User: The target is a carboxymuconolactone decarboxylase-like domain-containing protein: MKLSSSFESFAKDAPEHQQAFGQLVKTWGDLSALEDKTNHLSYLAVLAATGKTSGIPFHVMLAKKSGASRQEVISAILIGLPAVGNEIINALPIAVEAYDVNESLNS
The starting antibody Fv is: VH: QVQLVQSGAEVKKPGASVKVSCKAFGYTFTNYLIHWVRQAPGQGLEWVGWINAKYGVINYAQKFQGRVTMTRDTSISTAYMELSRLRSDDTAVYYCAREDFNKLGLDIWGQGTMVTVSS VL: DIQMTQSPSSVSASVGDRVTIACRASESIDNFLNWYQQRPGKAPQLLIYAAVHLESGVPSRFSGSGSGTDFTLTINSLQPEDFATYYCQQMFSTPETFGGGTKLEIK

Predicted starting complex, target first:
Amino acid sequence: MKLSSSFESFAKDAPEHQQAFGQLVKTWGDLSALEDKTNHLSYLAVLAATGKTSGIPFHVMLAKKSGASRQEVISAILIGLPAVGNEIINALPIAVEAYDVNESLNS
Amino acid sequence: QVQLVQSGAEVKKPGASVKVSCKAFGYTFTNYLIHWVRQAPGQGLEWVGWINAKYGVINYAQKFQGRVTMTRDTSISTAYMELSRLRSDDTAVYYCAREDFNKLGLDIWGQGTMVTVSS
Amino acid sequence: DIQMTQSPSSVSASVGDRVTIACRASESIDNFLNWYQQRPGKAPQLLIYAAVHLESGVPSRFSGSGSGTDFTLTINSLQPEDFATYYCQQMFSTPETFGGGTKLEIK
């Protein structure tokens, strides 16, 4: 039996909800007083702290495009560790893998 | 009235260089990435690279490494792409397009600049 | 480099029809897939970003689906202005690559 990803189910079974969610994310970023790099790094900290790891690749890519270094992404993922504990480390491999996808270019 | 306006068409000989400009209007230039994408006559789209307008960080397609230079001048909200050692297969329309840092995708495109390389 | 294969390369359809265009990546690109419409002589225009999210101002008859390697653009109830060439694009890794295009023509 083939399994559908949660992204496909969201888009297929609740397309208007998914559209509204995408608009919310876009709007929240546009309204933020933070610079784009800071926005994405802050968002990564929240994703890591809450265990919502499926959004990490998206925000890592945009953080990197906004000028974030590999170490800044690592720091954003880990900054919440004293507050929420060791499980935050589970987000680290996902983040560094997403950052490293394009590392072989631009030298 | 967000728009990107590119410099005019160029005709060049093989071996020459071309520099295409892309001026931004109606938005804060330094808040976006600028991509360059080309399209040979009758063909599809080919990515050349991007530049972060704020920091000047670049990322070029390896195919163009060593021949392309992307720069910007934030004081006039303008991005540039220079392609050197031109060959006939560089004949294409060159587009600039911006990327929003709060989503993926190229949401605003310039009108395109035709670069013709002929002997 | 990640190859993006679009199918079909062209399709003929009538106003009111439902059309589906496929895009396949040679390796997983997560949801880092965009769709563009290009009218003859014009620059491309963004329709869908992150596989499923409708760009602001794009009619709701357009929808995107898929993740990983297999993606679909669907146009419900074609309108005269929808006759154009459609491209997918991956932004997962550099070089960013486009599909070969699908030309949608009046039947």
Where do they meet?

Reply: On a mostly helical surface. With each chain numbered sequentially, target Lys65 forms salt bridges with VH Glu99 and VL Glu96, while VH Leu104 rests against target Phe58, Met61 and Leu62. VL also reaches target Ala11, Gln18, Gln19 and the C-terminal tail. All structures and outcomes here are computed rather than measured.

User: Take VH lysine 54 to serine with VL threonine 94 to tyrosine: tighter, looser or the same?

Reply: Looser, by prediction. Originally, VH Lys54 forms a salt bridge with target Glu35, and VL Thr94 touches target Leu105. Serine cannot keep that charge pair, but the variant has no reliable pose, so the cause is uncertain. The starting design remains the current lead.

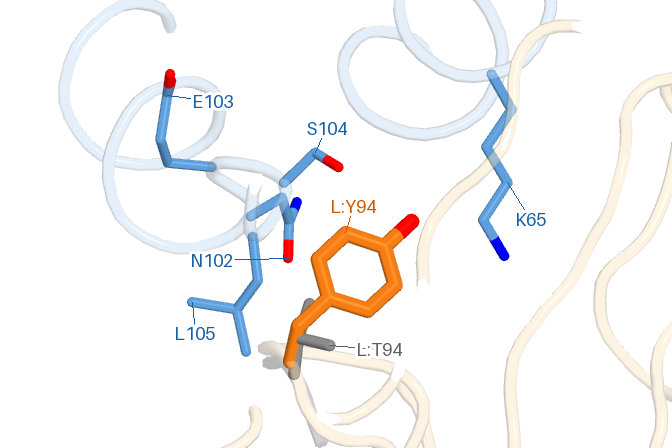
VL threonine 94 to tyrosine, with the old side chain gray, the new one orange, and target residues including Lys65 and Leu105 blue. In every panel, a dashed line is a polar contact in that particular model; the text goes by what most predictions agree on, which may be fewer bonds.

User: Does VH aspartate 100 to tyrosine with VL valine 52 to alanine retain, exceed or fall short of the current lead's binding?

Reply: It is predicted to fall short. The swaps remove VH Asp100's salt bridge to target Lys26 and shorten a side chain touching target Ala11. Either could matter, and the new contacts cannot be placed with confidence.

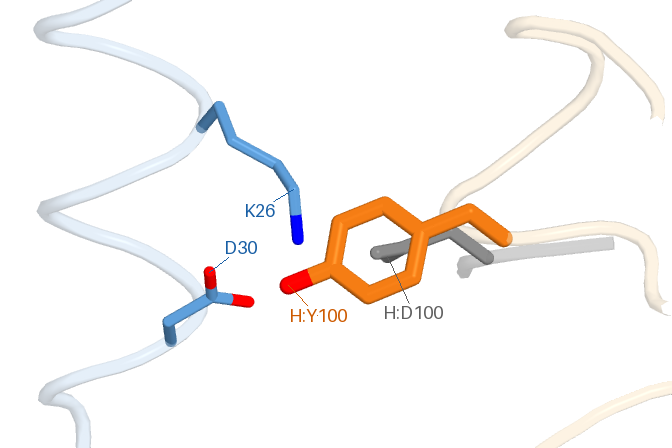
VH aspartate 100 to tyrosine, overlaid on the earlier pose, with target Lys26 and Asp30.

User: Does VH phenylalanine 101 to leucine with VL phenylalanine 92 to arginine lose or gain affinity?

Reply: It gains predicted affinity and becomes the current lead. VH Leu101 keeps the contacts with target Asp36 and Lys65 and its backbone hydrogen bond to target His40, giving up target Ser66. VL Arg92 only grazes target Val101 and Asn102, which phenylalanine engaged, while VL Ser93 picks up target Val101. These contacts do not clearly explain the gain.

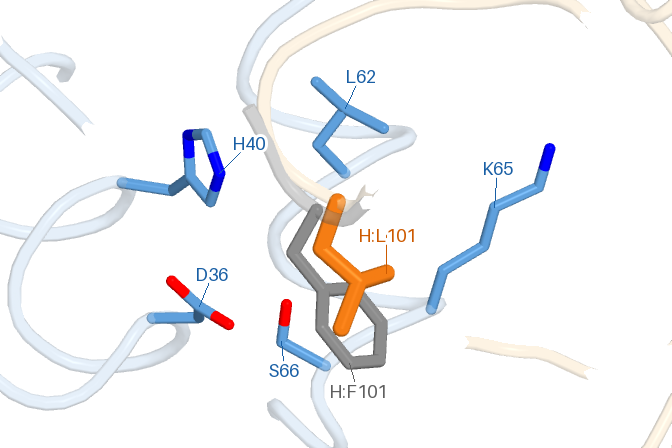
VH phenylalanine 101 to leucine, with target Asp36, His40, Lys65 and Ser66.

User: Where does VH asparagine 31 to lysine with VH alanine 53 to proline stand?

Reply: Level with the current lead in predicted binding, so neither swap is kept. VH Lys31 turns a faint contact with target Asp36 into a salt bridge, while VH position 53 has no steady contact either way. An exposed charge pair may gain little over being solvated.

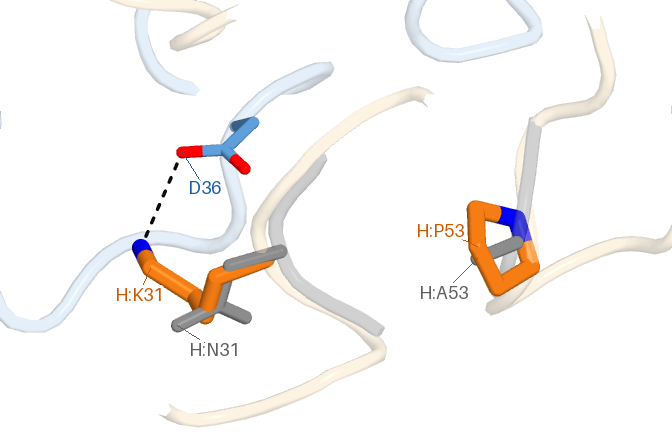
VH asparagine 31 to lysine and alanine 53 to proline, with target Asp36.

User: Is the variant with VH tyrosine 55 to lysine and VH valine 57 to isoleucine a stronger binder?

Reply: Yes, it is predicted to be stronger, and both swaps carry forward. VH Lys55 replaces tyrosine's hydrogen bond to target Glu35 with a salt bridge, which VH Lys54 loses. It also bonds to the backbone of target Ser66, though it lies near positively charged target Lys37. VH Ile57 newly brushes target Ser66 and Gly67. The new bonds may help, but neither swap is isolated.

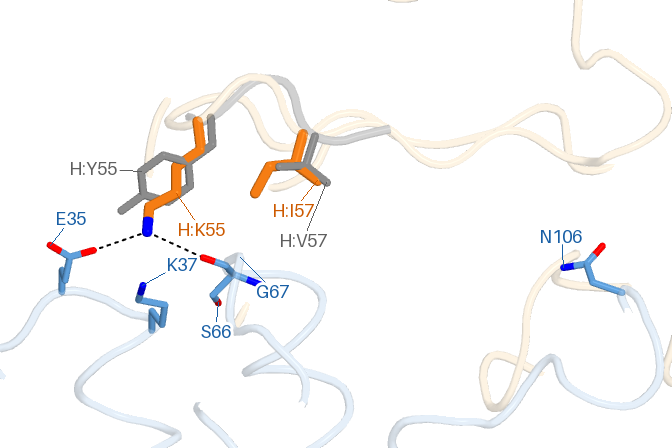
VH tyrosine 55 to lysine and valine 57 to isoleucine, with target Glu35, Lys37, Ser66 and Gly67.

User: Is the interaction likely to be reinforced by VH leucine 33 to asparagine with VL histidine 53 to isoleucine?

Reply: No, it is predicted to be undermined. VH Asn33 trades packing against target Lys65 for a hydrogen bond to its backbone. VL position 53 moves from target Gln18 and Gln19 to Gly22 and Gln23. The pose shifts and VL Phe32 leaves target Pro57, so the cost may be spread across the interface.

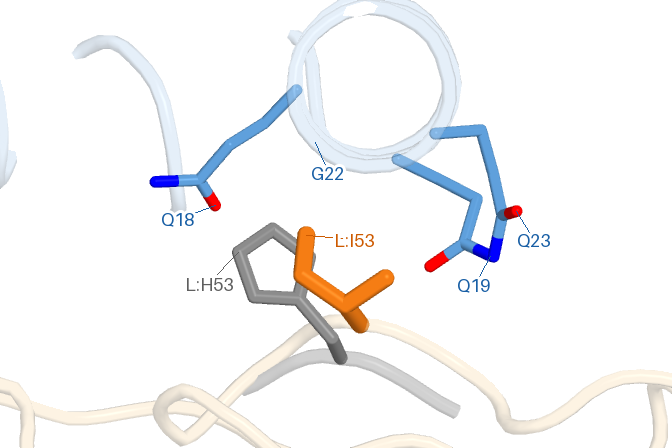
VL histidine 53 to isoleucine, with target Gln18, Gln19, Gly22 and Gln23.

User: Give a verdict on VH lysine 103 to arginine with VL glutamate 96 to lysine.

Reply: Looser, as modelled. VL Lys96 loses the salt bridge to target Lys65, and VH Arg103 leaves target Lys26 to skim target Phe58 and Leu62. VH Asn102 also loses its hydrogen bond to target Asp30. The charge reversal is a plausible cause, though not tested alone.

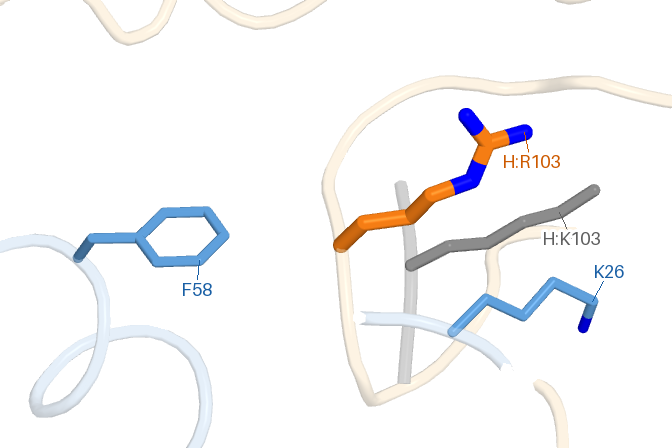
VH lysine 103 to arginine, with target Lys26 and Phe58.

User: Does VH glutamate 99 to arginine with VH asparagine 102 to aspartate retain, exceed or fall short of the current lead's binding?

Reply: It falls far short in the prediction. In the current lead, VH Glu99 pairs with target Lys65, and VH Asn102 bonds to target Asp30. The swaps would put like charges together at both places, although repulsion is only an inference because no dependable pose emerges.

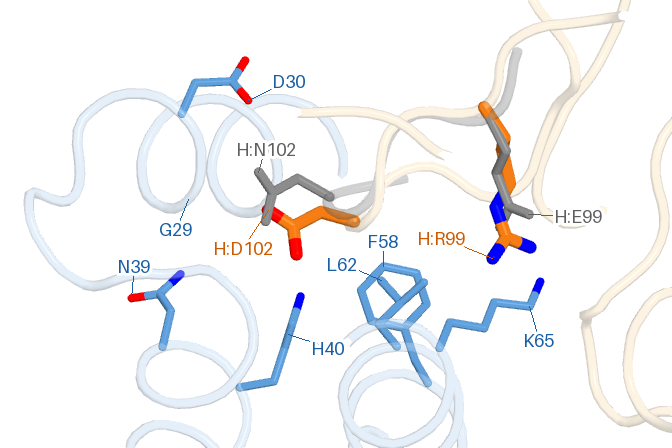
VH glutamate 99 to arginine and asparagine 102 to aspartate, overlaid on the earlier pose, with target Asp30, His40 and Lys65.

User: Is affinity lost or gained with VH lysine 55 to histidine, VL histidine 53 to glutamine and VL arginine 92 to lysine?

Reply: Neither, by prediction, so the current lead stays. VH His55 gives up the salt bridge to target Glu35, but VH Lys54 recovers it. VL Gln53 bonds to the backbone of target Gln18 and Gln19, where histidine only packed, while VL Lys92 has less contact with target Val101. Gains and losses may cancel.

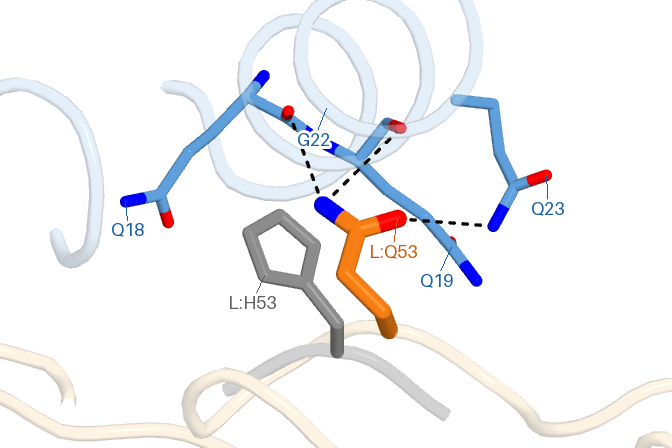
VL histidine 53 to glutamine, with target Gln18, Gln19 and Gly22.

User: Where does the variant with VH leucine 33 to proline, VH asparagine 102 to tyrosine and VL glutamate 96 to proline stand?

Reply: Far behind the current lead in predicted binding. It replaces two partners of target Lys65 and one of target Asp30, and prolines may also distort the loops. With no trustworthy pose, the blame cannot be divided.

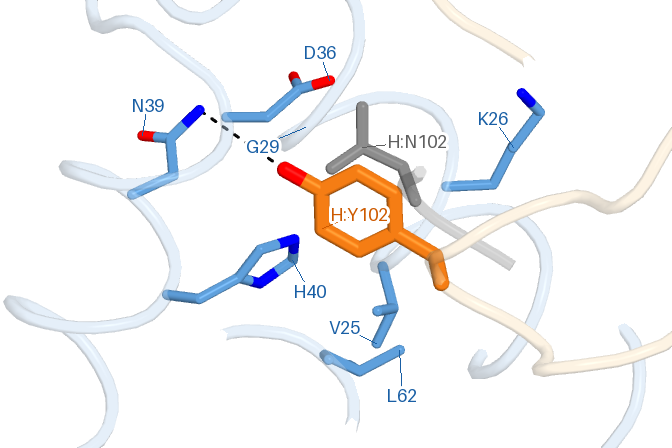
VH asparagine 102 to tyrosine, with target Lys26, Gly29, Asp36 and His40.

User: Do VH asparagine 31 to lysine, VH asparagine 102 to tryptophan and VL aspartate 30 to leucine make a stronger binder?

Reply: Yes, stronger as computed, and this becomes the current lead. VH Trp102 gives up the bond to target Asp30 but keeps target Lys26 and Gly29, spreads onto target Val25, Asn39 and His40, and bonds to target Asp36. VL Leu30 settles against target Pro57, which aspartate hardly reached, and VH Lys31 pairs with target Asp36. That pair brought no gain earlier alongside a proline, so the added packing seems the likelier explanation.

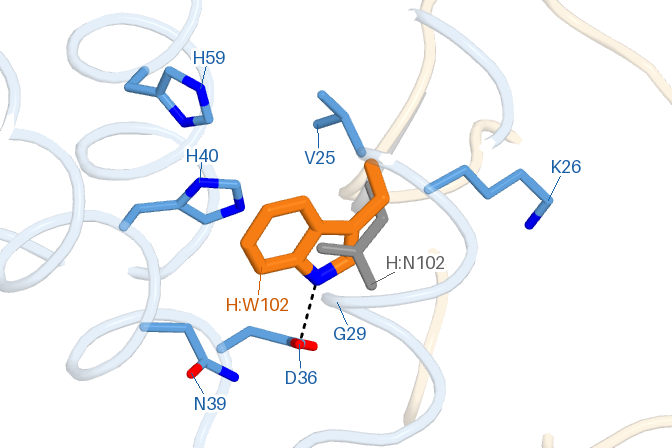
VH asparagine 102 to tryptophan, with target Val25, Gly29, Asp36, Asn39 and His40.

User: Is the interaction likely to be reinforced by VH lysine 31 to asparagine with VL histidine 53 to isoleucine?

Reply: No, it is expected to stay as it is, and neither swap is kept. VL Ile53 touches target Gln18 as histidine does. The salt bridge from VH position 31 to target Asp36 disappears, suggesting that it is dispensable or offset by gains such as VH Leu104 meeting target Leu62.

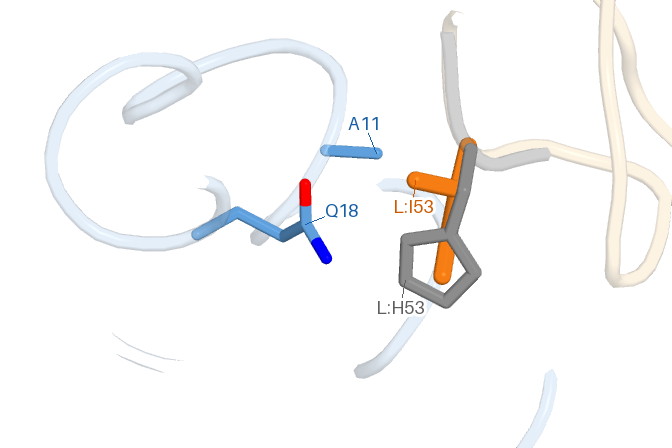
VL histidine 53 to isoleucine, with the old binder overlaid on the new pose, beside target Ala11 and Gln18.

User: Take VH lysine 103 to arginine with VL tyrosine 49 to tryptophan: tighter, looser or the same?

Reply: The same, by prediction, so the current lead stands. VH position 103 trades a glancing contact with target Lys26 for one with target Leu62, and VL framework position 49 makes no steady contact either way. Arginine appears tolerated, which points to VL Lys96 as the cause of the earlier loss.

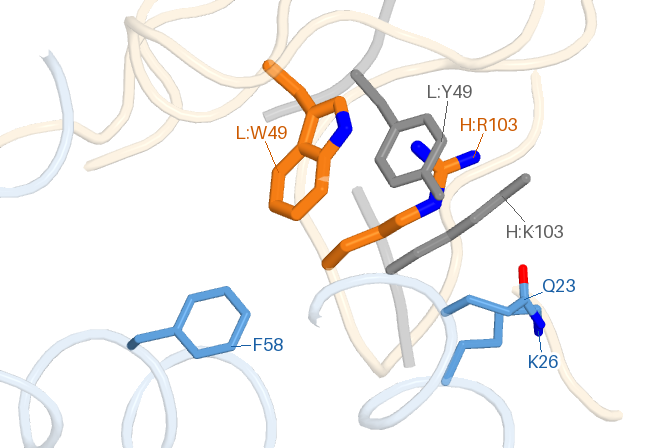
VH lysine 103 to arginine and VL tyrosine 49 to tryptophan, with target Gln23, Lys26 and Phe58.

User: Does VH asparagine 52 to serine with VL arginine 92 to lysine retain, exceed or fall short of the current lead's binding?

Reply: It is predicted to fall short. The shorter VH Ser52 loses the hydrogen bond to the backbone of target Lys65. VL Lys92 keeps target Val101 but loses its backbone bond to target Asn102. Since VL Lys92 also appears in a level variant, suspicion leans toward the serine.

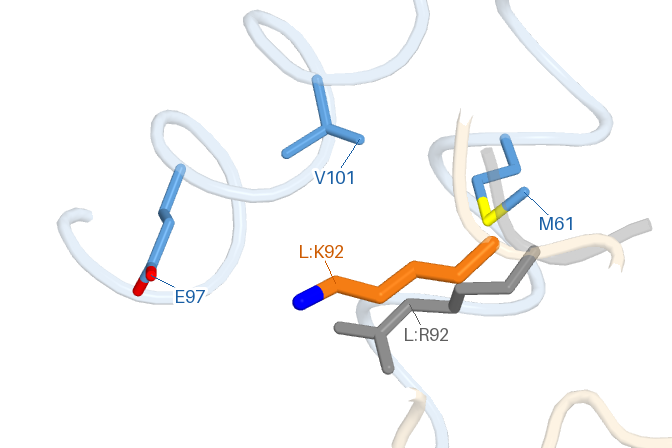
VL arginine 92 to lysine, with target Met61, Glu97 and Val101.

User: Does VH tryptophan 102 to histidine with VL leucine 54 to histidine lose or gain affinity?

Reply: Neither gain nor loss is predicted, and the current lead stays. VL His54 preserves the backbone bond to target Gln19, which needs no particular side chain. VH His102 keeps only target Gly29 from tryptophan's broad footprint. The contacts do not explain why that costs so little.

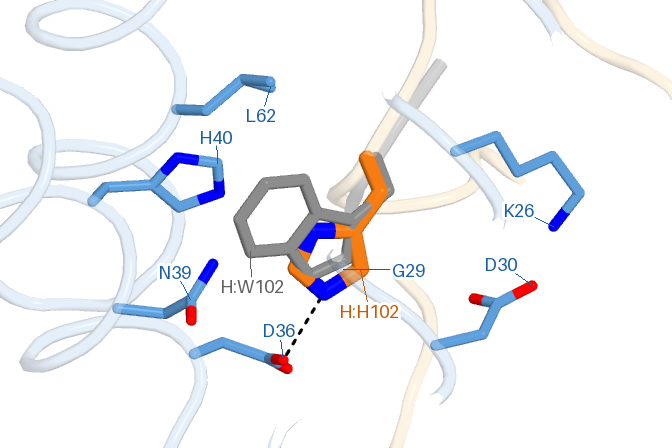
VH tryptophan 102 to histidine, with target Gly29, Asp36, Asn39 and His40.

User: Where does VL histidine 53 to isoleucine with VL proline 95 to serine stand?

Reply: Ahead in predicted binding, making it the current lead. VL Ile53 keeps target Gln18 and adds target Phe7, a suitable nonpolar partner. VL Ser95 brushes target Asn102 and Ser104, where proline had no steady contact, and VH Tyr32 gains a hydrogen bond to target Lys26. The other variants with VL Ile53 show no gain, so the serine or the combination may matter.

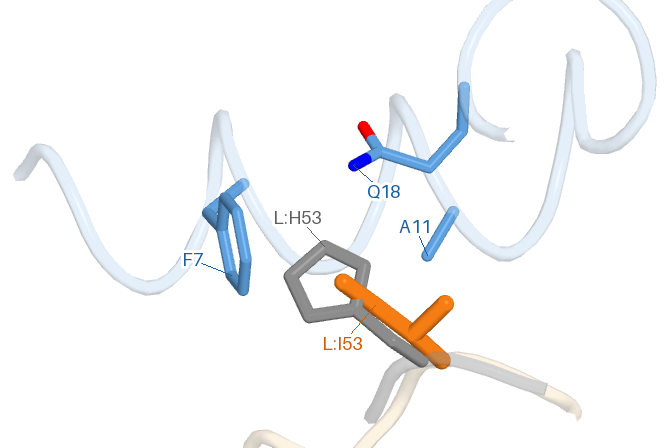
VL histidine 53 to isoleucine, with the old binder overlaid on the new pose, beside target Phe7, Ala11 and Gln18.

User: Which design is best overall?

Reply: That variant, which has a confidently modelled interface and far better predicted binding than the start: VH: QVQLVQSGAEVKKPGASVKVSCKAFGYTFTKYLIHWVRQAPGQGLEWVGWINAKKGIINYAQKFQGRVTMTRDTSISTAYMELSRLRSDDTAVYYCAREDLWKLGLDIWGQGTMVTVSS VL: DIQMTQSPSSVSASVGDRVTIACRASESILNFLNWYQQRPGKAPQLLIYAAVILESGVPSRFSGSGSGTDFTLTINSLQPEDFATYYCQQMRSTSETFGGGTKLEIK

It carries VH Lys31, Lys55, Ile57, Leu101 and Trp102, with VL Leu30, Ile53, Arg92 and Ser95.

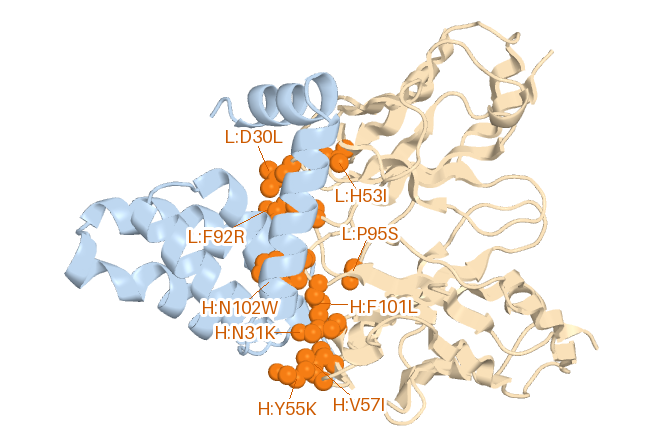
The final complex, with the target pale blue, the binder pale orange and side chains that differ from the start as orange spheres.

User: What does this target want from a binder?

Reply: The predictions favor surrounding target Lys65, with an acid at VH position 99, nonpolar packing from VH Leu33 and a hydrogen bond from VH Asn52 to its backbone. They also favor keeping VL Glu96, although its salt bridge is not among the final contacts. Nearby charges are matched by VH Asp100 at target Lys26 and by a lysine at VH position 54 or 55 at target Glu35.

Around these, the favored designs add packing. VH Leu101 meets target Asp36, and VH Leu104 covers target Phe58, Met61 and Leu62. VH Trp102 lies against target Gly29 and His40, though histidine appears tolerated there. VL Leu30 and Phe32 cover target Pro57, VL Val52 and Ile53 meet target Phe7, and VL Arg92 rests on target Val101.

The predictions disfavor variants that remove or reverse the acids facing the target's lysines, put an acid beside target Asp30, shorten VH Asn52, or place proline at VH position 33 and VL position 96. Every variant combines swaps, so each single-position preference remains an inference.